Side-chain replacements in a nanobody against an SRPBCC domain-containing protein

The target is an SRPBCC domain-containing protein from a Chloroflexota bacterium.

Target sequence: MMEALKEDLKVFEVTRSFSAPVEVVYRAFTKAEALGRWGVGKTYDNLAVDLDVRPGGVIHHRVRAKESGDEWTFFGVYEHVEPNKKLAYTFDWKSDWRESPTPSLVTLTFHDRGQTTELELVHSRLPEPAMSSTETHWAEFLDLLEELLVKKEIA

Starting nanobody, numbered sequentially along the chain: EVQLVESGGGLVEAGGSLRLSCVASGLTFSNYVMAWFRQVPGQEREFVSHISGDGGRTYYADSVKGRFTISRDNAKNAMYLQMNELKPDDTAVYYCAAINEYSIPTSPNEGYDFWGQGTQVTVSS

The two are predicted to dock like this:
Amino acid sequence: MMEALKEDLKVFEVTRSFSAPVEVVYRAFTKAEALGRWGVGKTYDNLAVDLDVRPGGVIHHRVRAKESGDEWTFFGVYEHVEPNKKLAYTFDWKSDWRESPTPSLVTLTFHDRGQTTELELVHSRLPEPAMSSTETHWAEFLDLLEELLVKKEIA
Amino acid sequence: EVQLVESGGGLVEAGGSLRLSCVASGLTFSNYVMAWFRQVPGQEREFVSHISGDGGRTYYADSVKGRFTISRDNAKNAMYLQMNELKPDDTAVYYCAAINEYSIPTSPNEGYDFWGQGTQVTVSS
Repeated sequence: MMEALKEDLKVFEVTRSFSAPVEVVYRAFTKAEALGRWGVGKTYDNLAVDLDVRPGGVIHHRVRAKESGDEWTFFGVYEHVEPNKKLAYTFDWKSDWRESPTPSLVTLTFHDRGQTTELELVHSRLPEPAMSSTETHWAEFLDLLEELLVKKEIA
Repeated sequence: EVQLVESGGGLVEAGGSLRLSCVASGLTFSNYVMAWFRQVPGQEREFVSHISGDGGRTYYADSVKGRFTISRDNAKNAMYLQMNELKPDDTAVYYCAAINEYSIPTSPNEGYDFWGQGTQVTVSS
């Protein structure tokens, strides 16, 4: 397999405010039950989430696409864990017949704003062709997270 | 504008061979997984074969394994399907399809972003 990633790698960035305290938002990213509820957006059904939230631990999320029925695994390794402040993990995906060419990196910074949380999300090491799907992925999933936090269905 | 144009279909006797071509335009060809699908009218579309962007990984449906060979020429923006030992059951419209190799699968249309208009293959007994 030729190395397709000697080219310029790109960065997707977004900042979102959530109407919840920082510890609630942080738990949404670090508790398997919570991640399984929001980390599927409208596209997927959750099958399983396995998290070992420590440097070197794994993040492993199995889903099924609602329309095709295809099963996908999103997976990676935590590189940085700072409770209620910062989280970084590598990001890959695979199925039975297709997989991401190289891992990317998700970095989350949680800013405590009292009753709200400002989340900085940086998804780096992206090949340019992945940019549009990455933007769509995060928008859909963070919109569902916001909805569930407003409804207090994630605590 | 992305276009995928198949060619090379036709009528052939059982046991014969055909070579299909798919020429792509409007995309960076090496970034795409290319695939062949086939469809008999009134039936669901059937996966035939995939090839990775660099050509290094191939996969075949069981029904064609050992008889069909997928390949690509990224310099010509072309993908090929060599079909040997053809059987009447191989009769179908054959479609070229493409999906961005780097995209997270968020599309509801079975994950493939672009499709050709098809080329007819008819295998007589």

All structures and binding outcomes described here are computational predictions, not measurements.

The first variant is Asp54Gly + Ser103Gly + Pro105Trp. Asp54, in CDR2, has no stable contact. In CDR3, the Ser103 backbone hydrogen-bonds to target Arg98, while Pro105 rests on target Trp72 and makes a backbone hydrogen bond to target Tyr44. The variant gives a loss of predicted affinity, and the starting design remains the current lead. No reliable pose emerges. Glycine may loosen the loop, or tryptophan may overfill the proline's site.

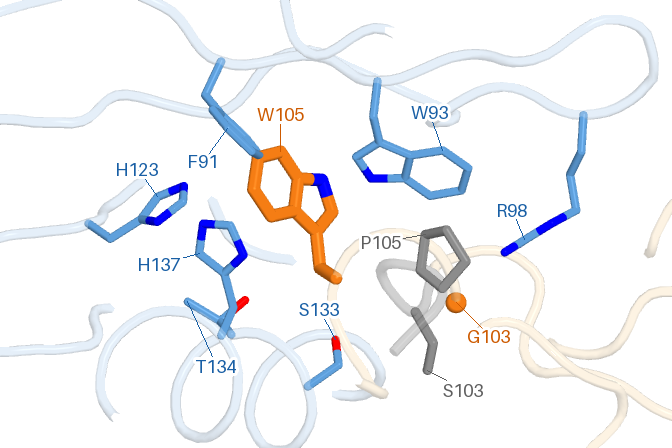
Pro105Trp and Ser103Gly on the earlier pose near target Trp93, Arg98 and His137, with old side chains gray, new ones orange and target residues blue. Only one of the repeated predictions is pictured each time, with dashes for its possible hydrogen bonds; only those that persist from model to model count as bonds in the text.

Asn100Ser + Glu110Asp alters two CDR3 positions. Asn100 hydrogen-bonds to target Arg98 and Pro129, and Glu110 grazes target Ser68. The nanobody is predicted to bind no differently. Ser100 keeps only slight contact, and Asp110 lies near the like-charged target Glu67, so the Asn100 bonds appear dispensable.

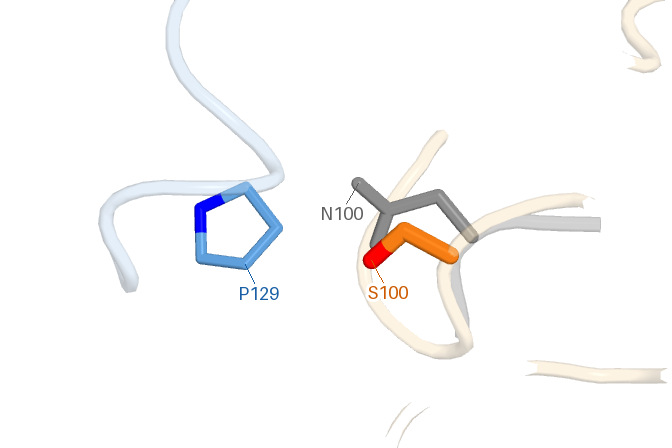
Asn100Ser beside target Pro129.

Tyr59Phe + Glu110Met replaces a CDR2 tyrosine with no lasting contact and the same glutamate near target Ser68. Computed affinity turns out higher, and this variant becomes the current lead. Phe59 packs against target Asp70 and Trp97, and framework Phe47 reaches target Ser68, while Met110 finds no steady partner. Either the aromatic packing or the removal of a negative charge near an acidic target loop could be responsible.

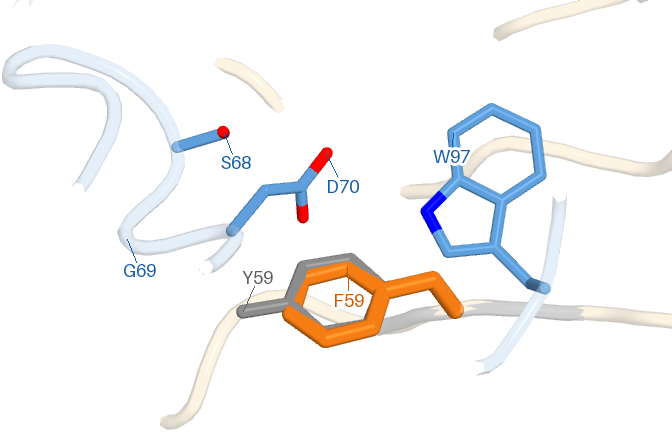
Tyr59Phe with target Ser68, Gly69, Asp70 and Trp97.

His50Arg + Phe59Met changes two CDR2 residues that lie against target Trp97, with Phe59 also touching target Asp70. For predicted binding, the pair is neutral. Both new side chains still meet target Trp97, although some neighboring contacts lapse. This broad ring seems to accept more than one kind of partner.

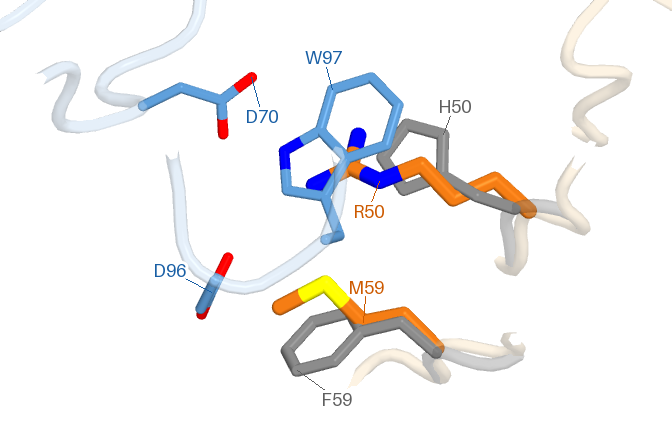
Phe59Met and His50Arg near target Asp70, Asp96 and Trp97.

In Val33Arg + Thr106Val + Asn109Pro, the original CDR1 valine touches target Trp97 and Arg98. In CDR3, Thr106 touches target His137, and the Asn109 backbone hydrogen-bonds to target Glu67. Against the current lead, predicted binding is about unchanged. Arg33 bonds to the backbone of target Trp97, Val106 keeps the histidine contact, and Pro109 loses its hydrogen bond. Gains and losses may cancel.

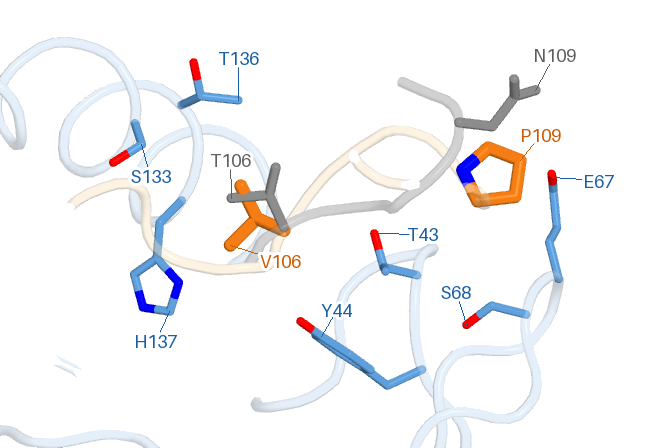
Thr106Val and Asn109Pro near target Glu67, Thr136 and His137.

Val33Leu + Ser103Pro enlarges the valine beside target Trp97 and Arg98 and replaces the serine whose backbone bonds to that arginine. The modelled effect is to reduce binding greatly, with no dependable pose. Proline is the likelier cause, since it lacks an amide hydrogen and restricts the backbone, whereas position 33 has already accommodated arginine.

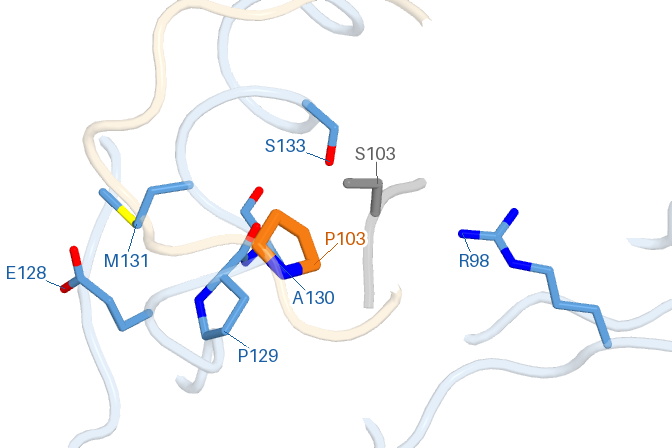
Ser103Pro on the earlier pose, near target Arg98, Pro129 and Ser133.

Ser107Thr adds a methyl group to a CDR3 residue resting on target Thr43. The result is parity in predicted affinity. Thr107 touches target Thr136 instead, apparently trading one small contact for another.

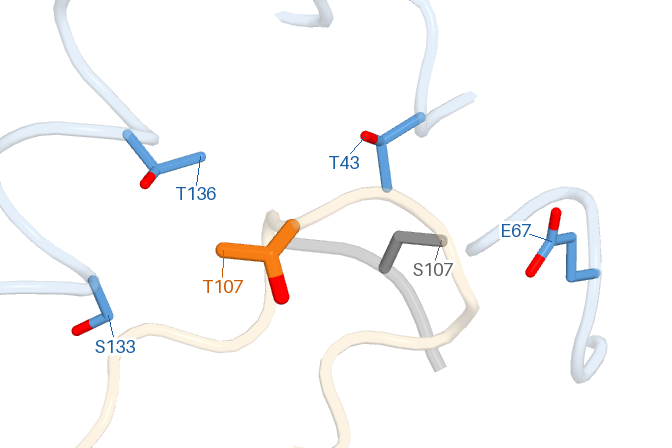
Ser107Thr near target Thr43 and Thr136.

Asn109Val replaces the asparagine that packs against target Glu67 and bonds to it through the backbone. The nanobody is expected to bind about as well as before. Val109 only brushes the glutamate, which suggests, as Pro109 does, that this hydrogen bond contributes little.

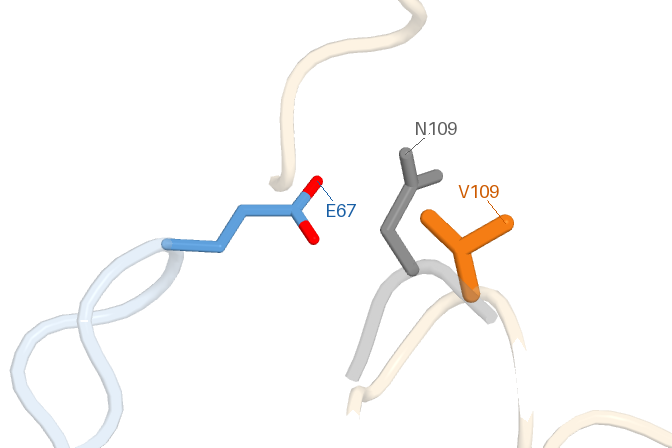
Asn109Val beside target Glu67.

Pro105Val + Asn109Asp changes the same asparagine along with the proline, which in the current lead bonds to target Tyr44 and sits among target Trp72, Phe74 and Trp93. Predicted affinity turns out lower, and the pose is uncertain. Valine may fail to hold the loop's shape against these rings, and aspartate may repel target Glu67.

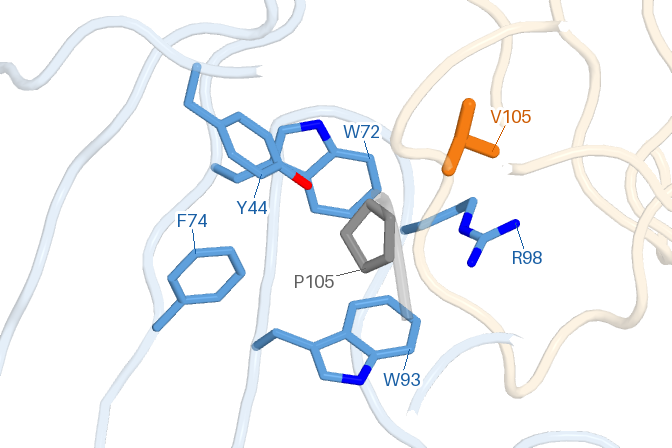
Pro105Val near target Tyr44, Trp72, Phe74 and Trp93.

Asn31Asp + Phe59Tyr + Ile104Met spans all three CDRs. Asn31 has no steady contact, and Phe59 touches target Asp70 and Trp97. Ile104 packs on target Thr134 and His137, with a backbone bond to target Ser133. The combination is neutral for computed binding. Asp31 stays free, Tyr59 adds hydrogen bonds to the backbone of target Asp96 and Trp97, and Met104 reaches target Phe91 and Trp93. The extra contacts bring no net benefit, and the tolerance of tyrosine hints that Glu110Met mattered in the earlier gain.

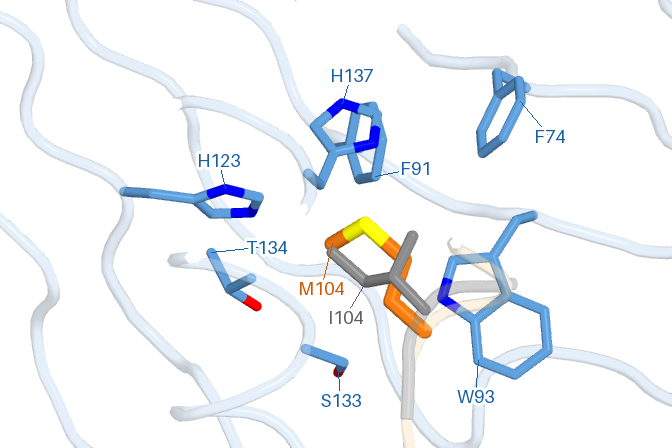
Ile104Met among target Phe91, Trp93, Thr134 and His137.

Tyr102Val shrinks a CDR3 residue lying against target Leu5, Pro101 and Pro129. It is predicted to leave the nanobody a far better binder, and the variant becomes the current lead. Val102 fits against target Pro101, Pro127, Pro129 and Ala130. Nanobody Ser103 gains a hydrogen bond to the backbone of target Pro129, and Ser107 gains one to target Glu140. The compact nonpolar side chain probably suits this proline-rich patch and lets the loop seat better.

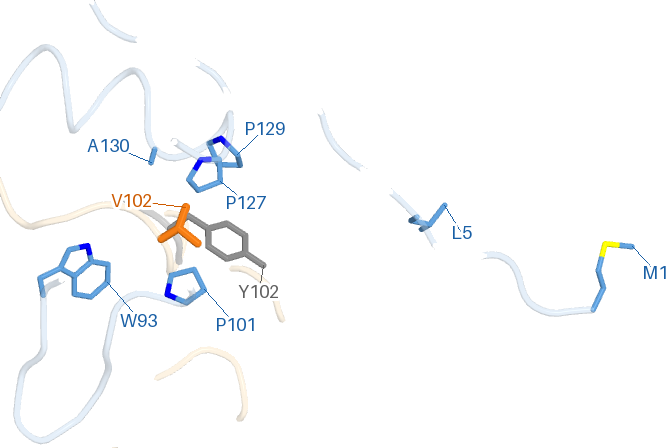
Tyr102Val with target Leu5, Pro101, Pro127, Pro129 and Ala130.

His50Ala + Ser103Pro + Ser107Ala replaces three hydrogen-bonding residues. His50 bonds to target Asp70 and packs on target Trp97, Ser103 bonds to target Arg98 and Pro129, and the Ser107 backbone bonds to target Thr43 and Glu140. The variant reduces predicted binding sharply and yields no credible pose. Proline at 103 is again suspect, although the alanines may contribute.

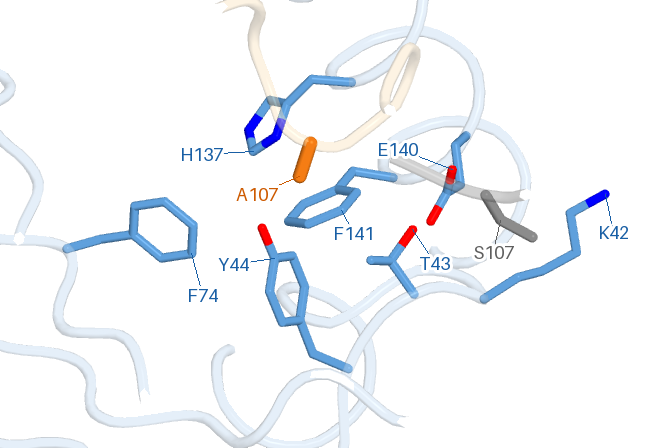
Ser107Ala on the earlier pose, near target Lys42, Thr43 and Glu140.

Arg57Val + Pro108Ser removes a CDR2 arginine that lies on target Trp97 and bonds to the backbone of target Asp96, plus a CDR3 proline grazing target Glu67. The result is a loss of predicted affinity. Val57 keeps the tryptophan contact without the hydrogen bond, and Ser108 makes only glancing contacts. Losing a positive charge near acidic residues, or losing loop rigidity, could explain it.

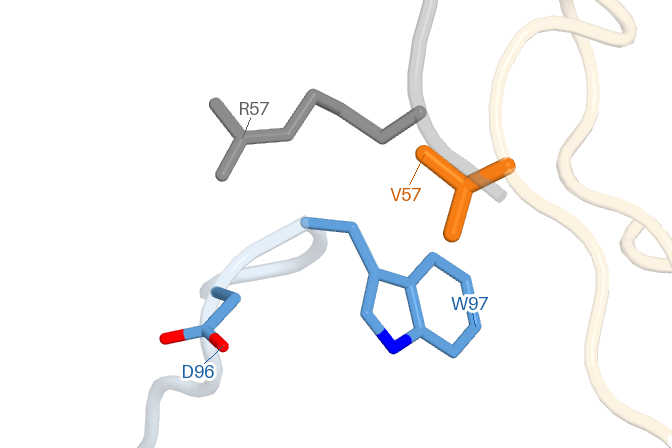
Arg57Val beside target Asp96 and Trp97.

In Phe59Leu + Asn100Tyr + Thr106Asn, the original residues pack respectively on target Gly69, Asp70 and Trp97, on target Pro129, and on target Thr136 and His137. The nanobody is predicted to bind far worse. Without a trustworthy pose the cause is unclear, though tyrosine may be too large for a site that accepts asparagine and serine.

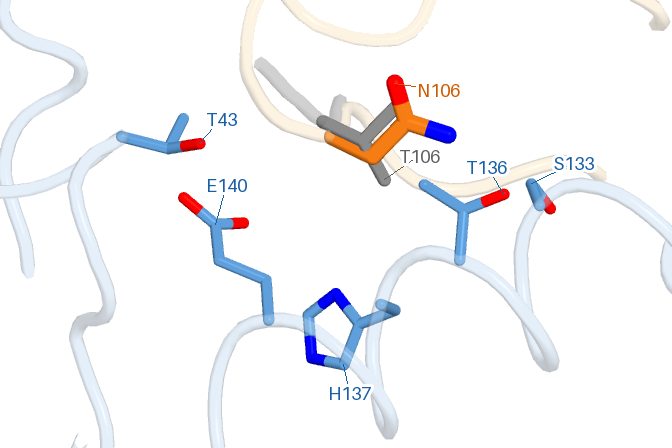
Thr106Asn near target Thr136, His137 and Glu140.

Ile51Gln + Asp54Ser + Asn109Gly changes a CDR2 isoleucine that skims target Trp97, the uncontacted aspartate, and the asparagine bonded to target Glu67. Modelled affinity turns out higher, making this the current lead. The replaced positions keep essentially the same contacts, so these do not explain the gain. Elsewhere, nanobody Arg57 forms a salt bridge with target Glu99, perhaps helped by the loss of the nearby negative charge at 54.

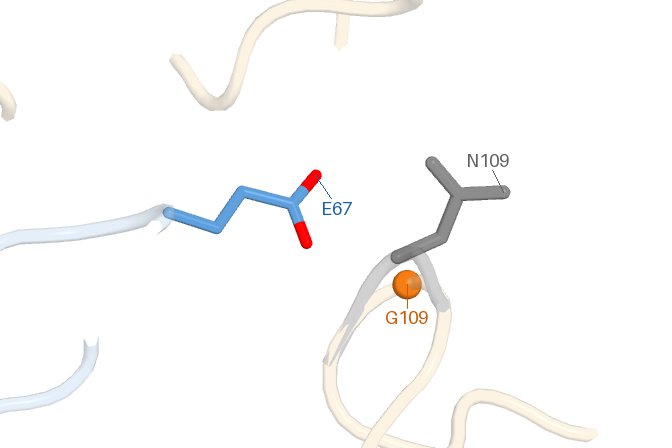
Asn109Gly beside target Glu67.

Val102Leu + Pro105Ser alters the valine on target Pro101, Pro127 and Pro129 and the proline that meets target Tyr44, Trp72 and Trp93. For predicted binding, the pair is strongly detrimental. Leu102 retains all the proline contacts, but Ser105 loses the aromatic packing and the bond to target Tyr44, and the Arg57 salt bridge disappears. This points to position 105, although the leucine is not tested alone.

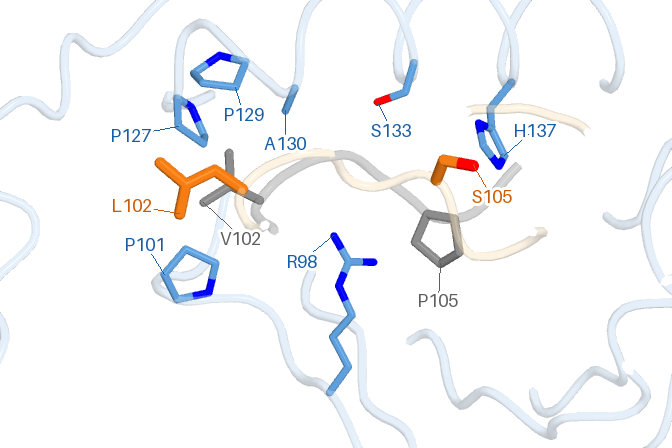
Val102Leu and Pro105Ser near target Arg98, Pro101, Pro127, Pro129 and Ser133.

Arg57Tyr + Phe59Arg + Gly109Tyr replaces the arginine paired with target Glu99, the phenylalanine on target Gly69, Asp70 and Trp97, and the glycine bonded to target Glu67. Against the current lead, it is predicted to leave a much poorer binder. Tyr57 hydrogen-bonds to target Asp70, Arg59 forms a salt bridge with the same residue but leaves target Trp97, and Tyr109 makes little contact. The new polar bonds apparently cannot make up for the lost packing and the lost pairing with target Glu99.

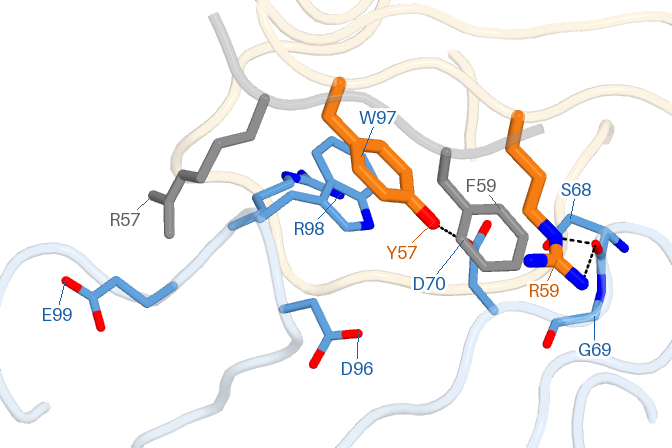
Phe59Arg and Arg57Tyr near target Asp70, Trp97 and Glu99.

The best design overall carries Ile51Gln + Asp54Ser + Tyr59Phe + Tyr102Val + Asn109Gly + Met in place of Glu110. It is predicted to bind far better than the starting nanobody, with a confidently modelled interface.

Final sequence: EVQLVESGGGLVEAGGSLRLSCVASGLTFSNYVMAWFRQVPGQEREFVSHQSGSGGRTFYADSVKGRFTISRDNAKNAMYLQMNELKPDDTAVYYCAAINEVSIPTSPGMGYDFWGQGTQVTVSS

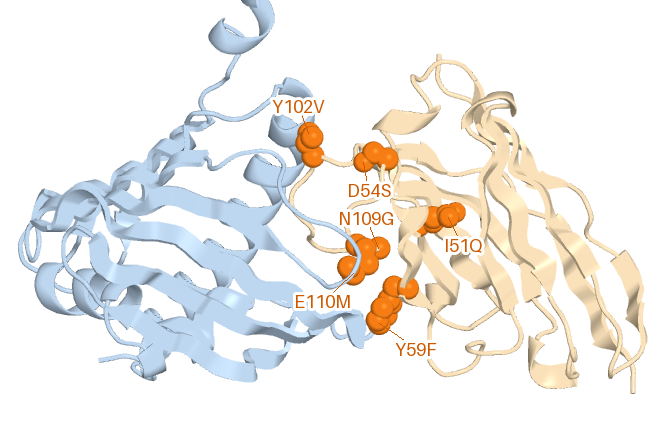
The final complex, with the target pale blue, the nanobody pale orange and side chains that differ from the start as orange spheres.

The predictions favor a closely fitted CDR3. Position 102 does best with a compact nonpolar residue, valine, against target Pro101, Pro127 and Pro129, the only gain traced to a single replacement. Ser103 supplies hydrogen bonds to target Arg98 and Pro129. Position 104 suits isoleucine or methionine near target Phe91 and His137, and Pro105 fits against target Tyr44, Trp72 and Trp93. Around target Trp97, the models favor packing from nanobody Val33, His50 and an aromatic residue at 59, with Arg57 reaching target Glu99.

The predictions also lean toward uncharged residues at 54, 109 and 110, consistent with the acidic target loops nearby. They argue against replacing Ser103, Pro105 or Arg57, since every variant that does so fares worse, though always with other replacements present. Added bulk or extra hydrogen bonds do not by themselves raise predicted affinity.